A leucine on one of the target's helices stands out at this site, offering a nonpolar surface near a strand whose backbone is open to pairing. The target is a bacterial SDR family oxidoreductase, and its partner is a 93-residue minibinder.

Target sequence: GTGAAIAPMKAAGGGSIINISSIDGLQAKNGLSAYVSSKWAVRGLSKSAAIELGPYNIRVNTVHPGGIFTDMHGAGENSEPSEQDNAFYVNHPLPRVGLPQEVANMSLFLASDESSYSTGSEFIVDGGWNAGLRLDLLPSS

Starting binder: DEDLLELAREALAAILRQLVKEYLGEGVDQIVVPRANSERDEDGDRVLTVEVYVFTKDGVKVFTVEATPDDDRRVPVDVVVDPDGLSFLAVAR

Predicted starting complex, target first:
Amino acid sequence: GTGAAIAPMKAAGGGSIINISSIDGLQAKNGLSAYVSSKWAVRGLSKSAAIELGPYNIRVNTVHPGGIFTDMHGAGENSEPSEQDNAFYVNHPLPRVGLPQEVANMSLFLASDESSYSTGSEFIVDGGWNAGLRLDLLPSS
Amino acid sequence: DEDLLELAREALAAILRQLVKEYLGEGVDQIVVPRANSERDEDGDRVLTVEVYVFTKDGVKVFTVEATPDDDRRVPVDVVVDPDGLSFLAVAR
Repeated sequence: GTGAAIAPMKAAGGGSIINISSIDGLQAKNGLSAYVSSKWAVRGLSKSAAIELGPYNIRVNTVHPGGIFTDMHGAGENSEPSEQDNAFYVNHPLPRVGLPQEVANMSLFLASDESSYSTGSEFIVDGGWNAGLRLDLLPSS
Repeated sequence: DEDLLELAREALAAILRQLVKEYLGEGVDQIVVPRANSERDEDGDRVLTVEVYVFTKDGVKVFTVEATPDDDRRVPVDVVVDPDGLSFLAVAR
């Protein structure tokens, strides 16, 4: 789907393409092989596009959200996550569900000139899920 | 200018927050943001324009943000994104 948007970016003297993947584009889960495969493929497509479009001052990057508090979690328009919404994440480095604005803030950074030297790269917004989880049998310090 | 760029950044942030809230569950695949451009209108006032293309499994939505600073009233404004109108509304706080 990027073909229709390339002409506007060329006319504007550049632009930013932000592909939404997942932490499952960097790791995997049992039972989700098709989803994982599609999210991994996004990285390859993004790197290829970054190489091809770089001469036009068009940057291409992937964003990899972890668990994000959305309407599918029963969230209302102004709801905040409850203790129950955070319970799954107790052993995550940041032991809470992420917020939509946290993904949006990364996307904004990638849309702006503040990220002008970043292309073909992965930007993780997952509370540390992809780095690893705290193991109960190991010391906390 | 810096004031106009900051206003446009705030508008873009509002659009992105709304889009992420509404479309994460629906599968936003890609967000495309051409470089913002700046032109002067017939009165010499600078207008900054930002376009945002949002690709989902159901198609593409295009949002256009236009920002003009109010020289006499440099007051932050709330940006209200009208998803049906392909434009934004600025509302004073």

The binder's first helix lies over that leucine, Leu108, while its first strand pairs with target Ser16, Ile18 and Ile20. All structures and binding outcomes here are computed predictions, with no measurements behind them. Each mutant is compared with the reference, meaning the best design so far.

## Leu16Asp

Relative to the reference, Leu16Asp is predicted to bind far worse. Leu16, on the binder's first helix, rests against target Ser107 and Leu108, whereas the aspartate mutant cannot be placed reliably on the target. The likely cause is the cost of burying a charge against a nonpolar surface. Leucine stays.

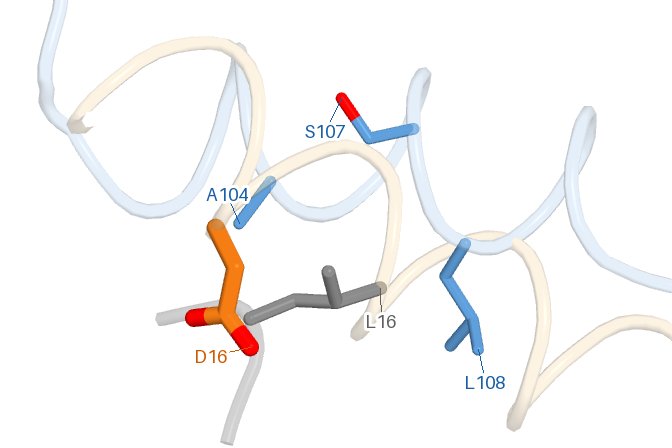
Leu16Asp laid onto the earlier design's pose, with the old side chain gray, the new one orange, and target Ala104, Ser107 and Leu108 blue. Only one of the repeated predictions is pictured each time, with dashes for its possible hydrogen bonds; the text goes by what most predictions agree on, which may be fewer bonds.

## Leu24Gln

Once Leu24Gln is introduced, predicted binding becomes tighter. In this binder loop, leucine touches target Ile68 and Thr70, while glutamine keeps only Thr70. A polar amide may suit a partly exposed loop better, though the contacts alone do not explain the gain. This mutant becomes the reference.

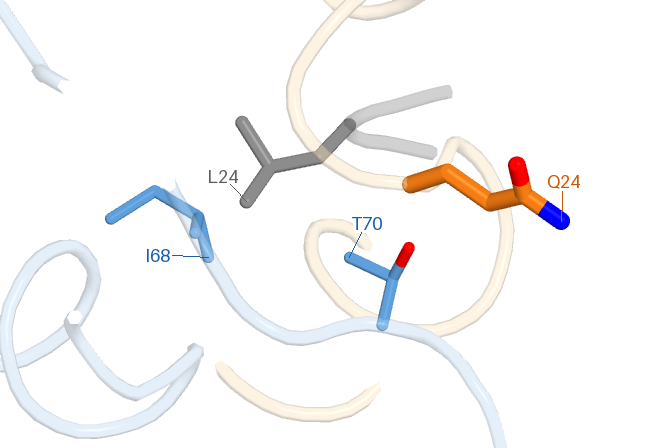
Leu24Gln with target Ile68 and Thr70.

## Val20Leu

With Val20Leu, the binder is expected to bind much as before. The longer side chain on the first helix shifts from target Pro100 to Val103 and Ala104. Elsewhere, binder Glu26 gains a hydrogen bond to target Tyr35, but binder Leu16 loses target Leu108. These exchanges may cancel, and valine is kept.

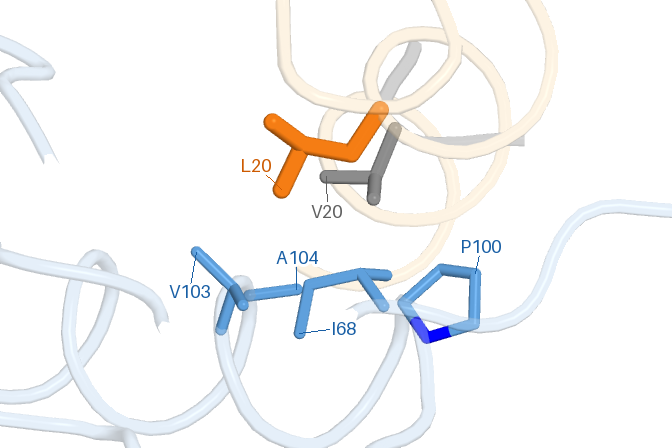
Val20Leu with target Ile68, Pro100, Val103 and Ala104.

## Val33Leu

Val33Leu seems to diminish predicted affinity. On the binder's first strand, both residues pair with the backbone of target Ser16 and touch Ala111, and leucine also reaches Ile18. Extra contact need not help: valine, branched close to the backbone, may simply suit a strand better. The reference stands.

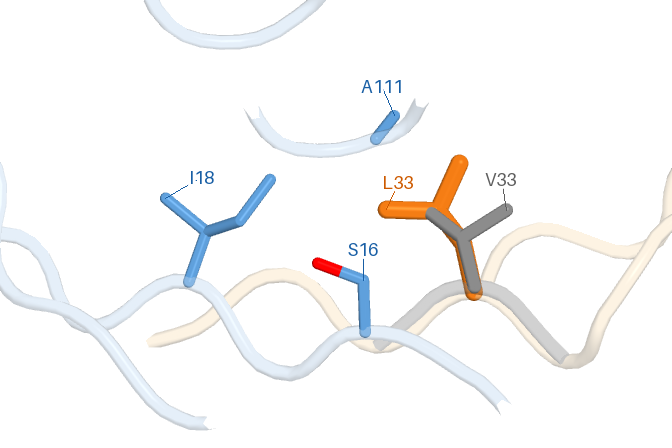
Val33Leu with target Ser16, Ile18 and Ala111.

## Pro34Ala

Pro34Ala gives a far worse binder, by prediction. At the end of the binder's first strand, proline nestles against target Pro8 and Met9; with alanine, no dependable bound arrangement emerges. The ring probably supplies both nonpolar surface and backbone restraint, and it is retained.

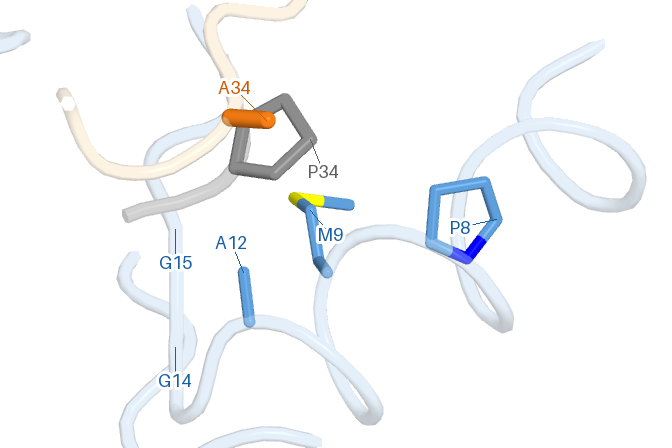
Pro34Ala with target Pro8, Met9 and Ala12.

## Gln30Ser

All told, the Gln30Ser mutant is predicted to bind about the same. Gln30, on the binder's first strand, lies against target Thr2 and Ile17 and hydrogen-bonds to Asn19. Serine keeps that bond while binder Val32 picks up target Thr2, perhaps offsetting the lost packing. Glutamine stays.

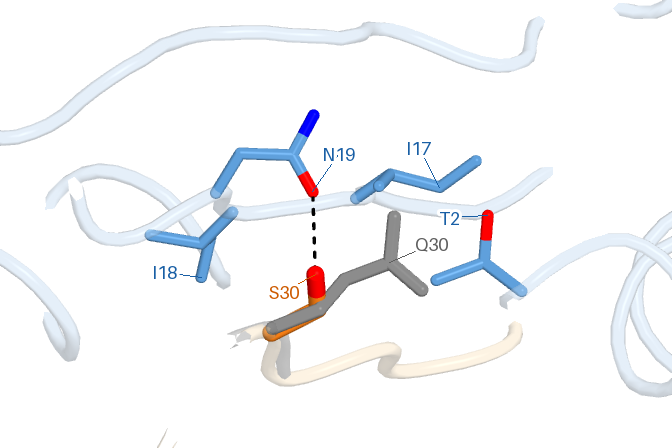
Gln30Ser with target Thr2, Ile17, Ile18 and Asn19.

## Val20Ile

Relative to the reference, Val20Ile has about the same computed affinity. Isoleucine keeps target Pro100 and adds Val103 and Ala104. Binder Arg9 gains contact with target Leu108 as binder Leu16 loses it. The position appears to tolerate a larger nonpolar residue without profiting, so valine remains.

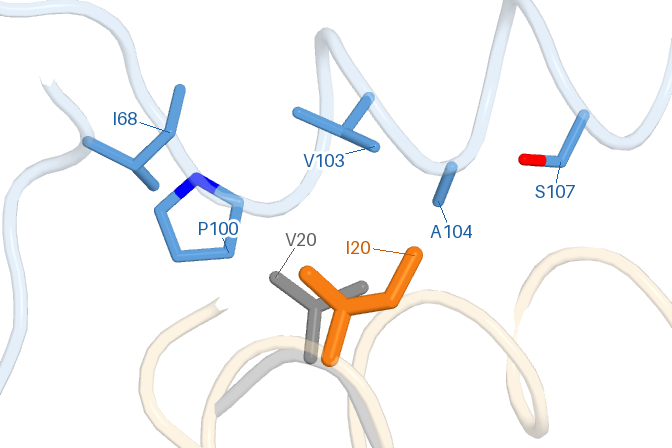
Val20Ile with target Pro100, Val103 and Ala104.

## Arg35His

Once Arg35His is introduced, modelled binding is neither appreciably tighter nor weaker. This binder loop residue gives up a salt bridge to target Asp113, but keeps its contact with Ala12 and backbone hydrogen bond to Gly14, and settles against Gly14 and Gly15. The salt bridge therefore seems replaceable. The mutation is not adopted.

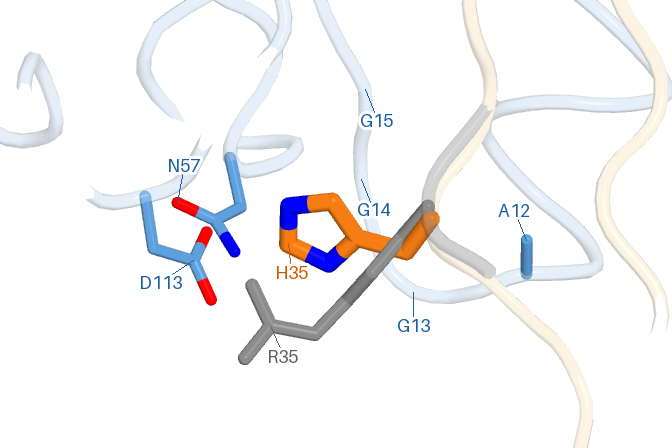
Arg35His with target Ala12, Gly14, Gly15 and Asp113.

## Ser38Val

With Ser38Val, the binder is predicted to hold the target more avidly. Neither residue, on the binder's second strand, makes lasting contact with the target, but neighbouring Asn37 gains a hydrogen bond to the backbone of target Ala12. Valine may act indirectly by steadying the strand. This mutant, which also carries Leu24Gln, becomes the reference.

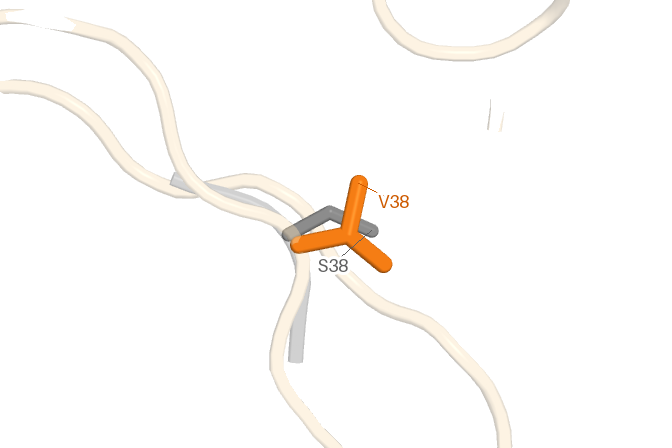
Ser38Val, with no target residue near enough to draw.

## Gln30Gly

Gln30Gly appears to lower computed affinity. Glycine only grazes the target, losing glutamine's packing against Thr2 and Ile17 and the Asn19 hydrogen bond that serine preserves. Binder Val20 and Tyr53 also lose target Ala104 and Ala5, respectively. A more flexible strand may add to the cost, and glutamine is kept.

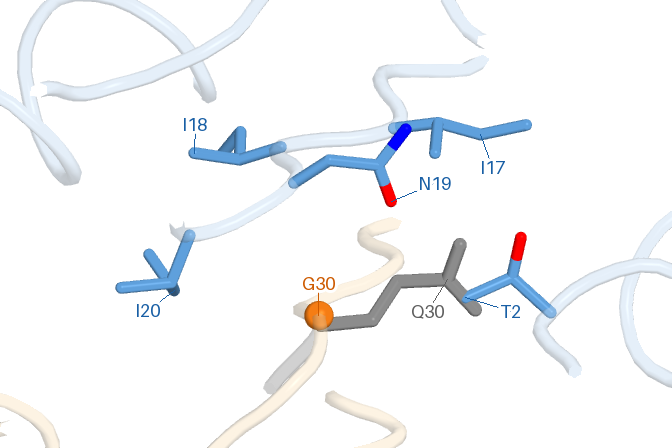
Gln30Gly with target Thr2, Ile17 and Asn19.

## Val20Leu alongside Val38

Val20Leu on the current reference brings essentially no change in predicted binding. Leucine trades target Pro100 for Val103 and keeps Ala104. Binder Lys21 takes up target Pro100, while binder Ala13 and Leu16 lose target Leu108. Contacts again seem merely redistributed, and valine stays.

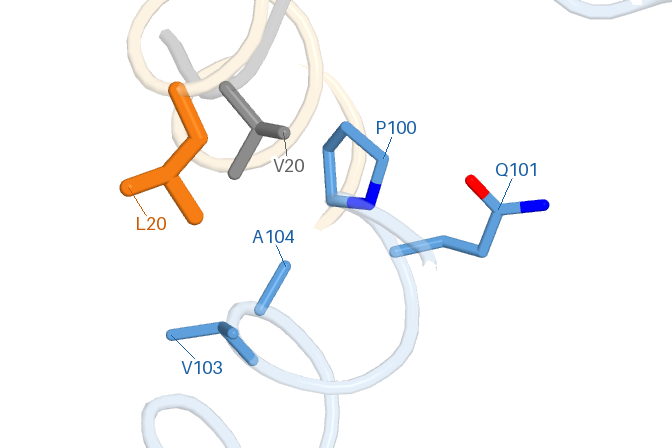
Val20Leu with target Pro100, Gln101, Val103 and Ala104.

## Asn37Phe

All told, the Asn37Phe mutant is expected to bind more weakly. Asparagine on the binder's second strand hydrogen-bonds to the backbone of target Ala12. A phenyl ring cannot make that bond and finds no stable partner on the target, so it may be left exposed. The mutation is dropped.

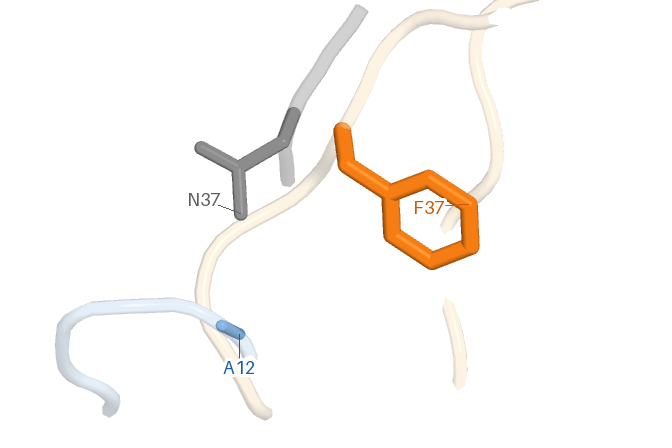
Asn37Phe with target Ala12.

## Arg9Glu

Relative to the reference, Arg9Glu is modelled as binding worse. Both side chains reach target Leu108 from the binder's first helix, but only arginine forms a salt bridge with target Glu114. Reversing the charge probably turns attraction into repulsion. Arginine is retained.

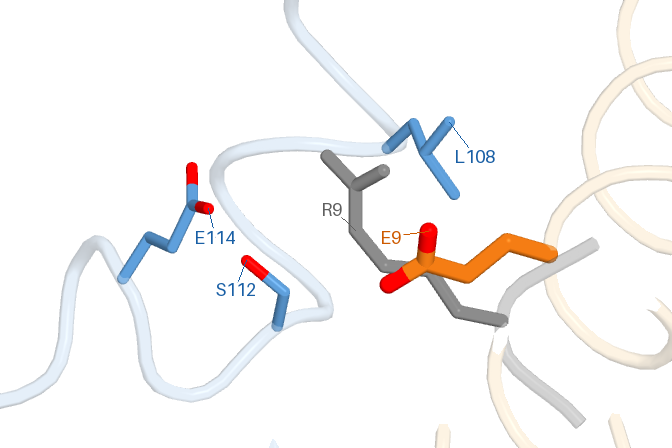
Arg9Glu with target Leu108, Ser112 and Glu114.

## Gln24Leu

Once Gln24Leu restores the original residue, predicted binding weakens. In the reference, binder Gln24 touches target Thr70 and Asp71 and hydrogen-bonds to the Asp71 backbone, whereas leucine merely brushes target Ile68. The two directions of this swap agree, suggesting that the loop suits a polar residue. Glutamine stays.

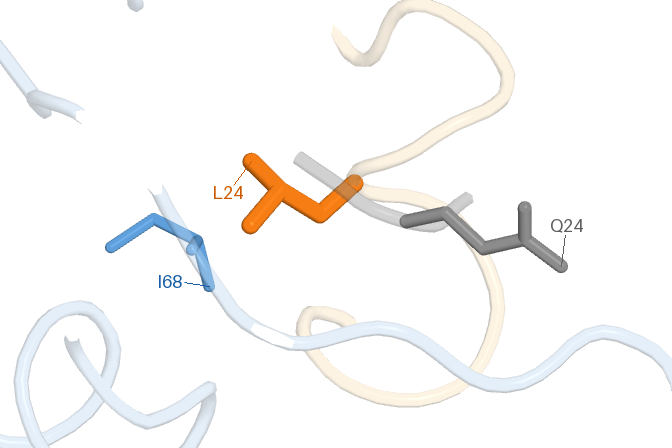
Gln24Leu with target Ile68, the old binder laid onto the new pose.

## Leu19Ile

With Leu19Ile, the binder is expected to bind more avidly. Neither residue consistently touches the target, so isoleucine may work by adjusting how the binder's first helix sits. Binder Leu12 gains target Ala111 and Ser112, and binder Val20 moves from target Ala104 to Gln101. However, binder Gln24 loses target Thr70 and binder Asn37 loses its hydrogen bond, so the contacts give no simple explanation. This mutant becomes the reference.

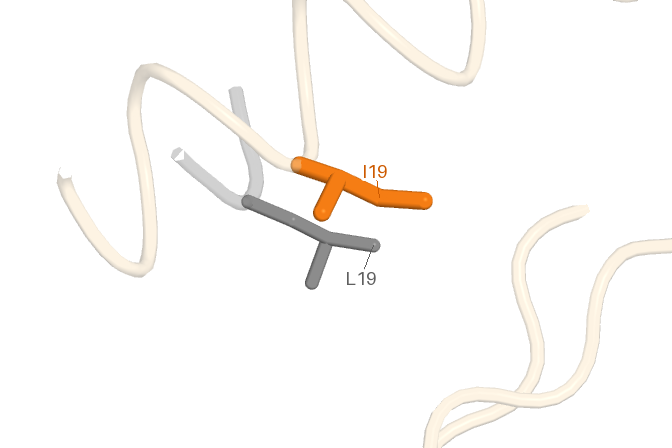
Leu19Ile, with no target residue near enough to draw.

## Gln30His

Gln30His seems to reduce predicted affinity. Histidine keeps the hydrogen bond to target Asn19 but loses Ile17, and binder Val20 loses target Gln101. Serine also gives up target Ile17 without penalty, so the trouble may lie in fitting a rigid, bulky ring here. The reference is unchanged.

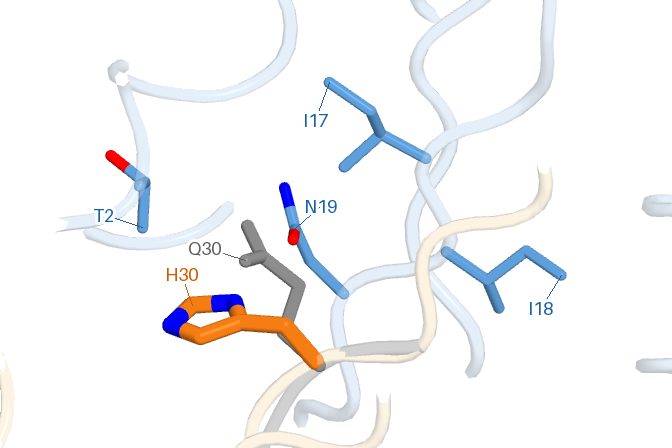
Gln30His with target Thr2, Ile17, Ile18 and Asn19.

## The resulting design

The best design combines Leu19Ile, Leu24Gln and Ser38Val. It is predicted to bind far better than the starting binder, with a confidently modelled interface.

Final binder: DEDLLELAREALAAILRQIVKEYQGEGVDQIVVPRANVERDEDGDRVLTVEVYVFTKDGVKVFTVEATPDDDRRVPVDVVVDPDGLSFLAVAR

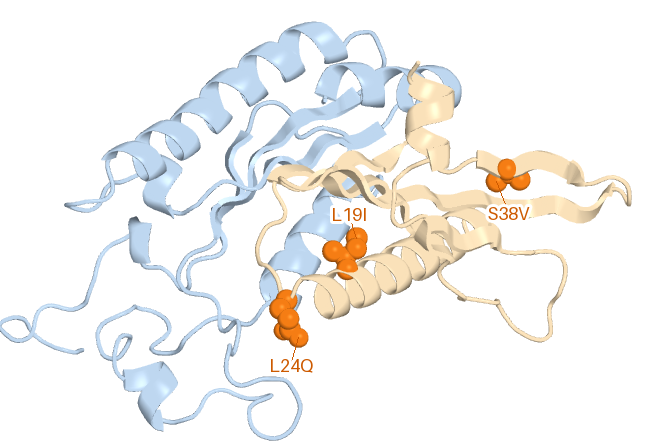
The final complex, with the target pale blue, the binder pale orange, and the Leu19Ile, Leu24Gln and Ser38Val side chains as orange spheres.

## What this target wants

The predictions favor a binder strand whose positions 29, 31 and 33 pair with the backbone of target Ile20, Ile18 and Ser16. Along it, they favor valine at 33, proline at 34 against target Pro8 and Met9, and glutamine or serine at 30 to bond with target Asn19.

On the binder's helix, they favor leucines at 12 and 16 over target Leu108, and arginine at 9 facing target Glu114. Binder position 20 accepts valine, leucine or isoleucine, and 35 accepts arginine or histidine. Glutamine at binder position 24 and the beta-branched Ile19 and Val38 help, although none keeps a steady target contact in the final model.

In the binder, the predictions argue against acidic residues at 9 or 16, leucine at 24 or 33, glycine or histidine at 30, alanine at 34 and phenylalanine at 37.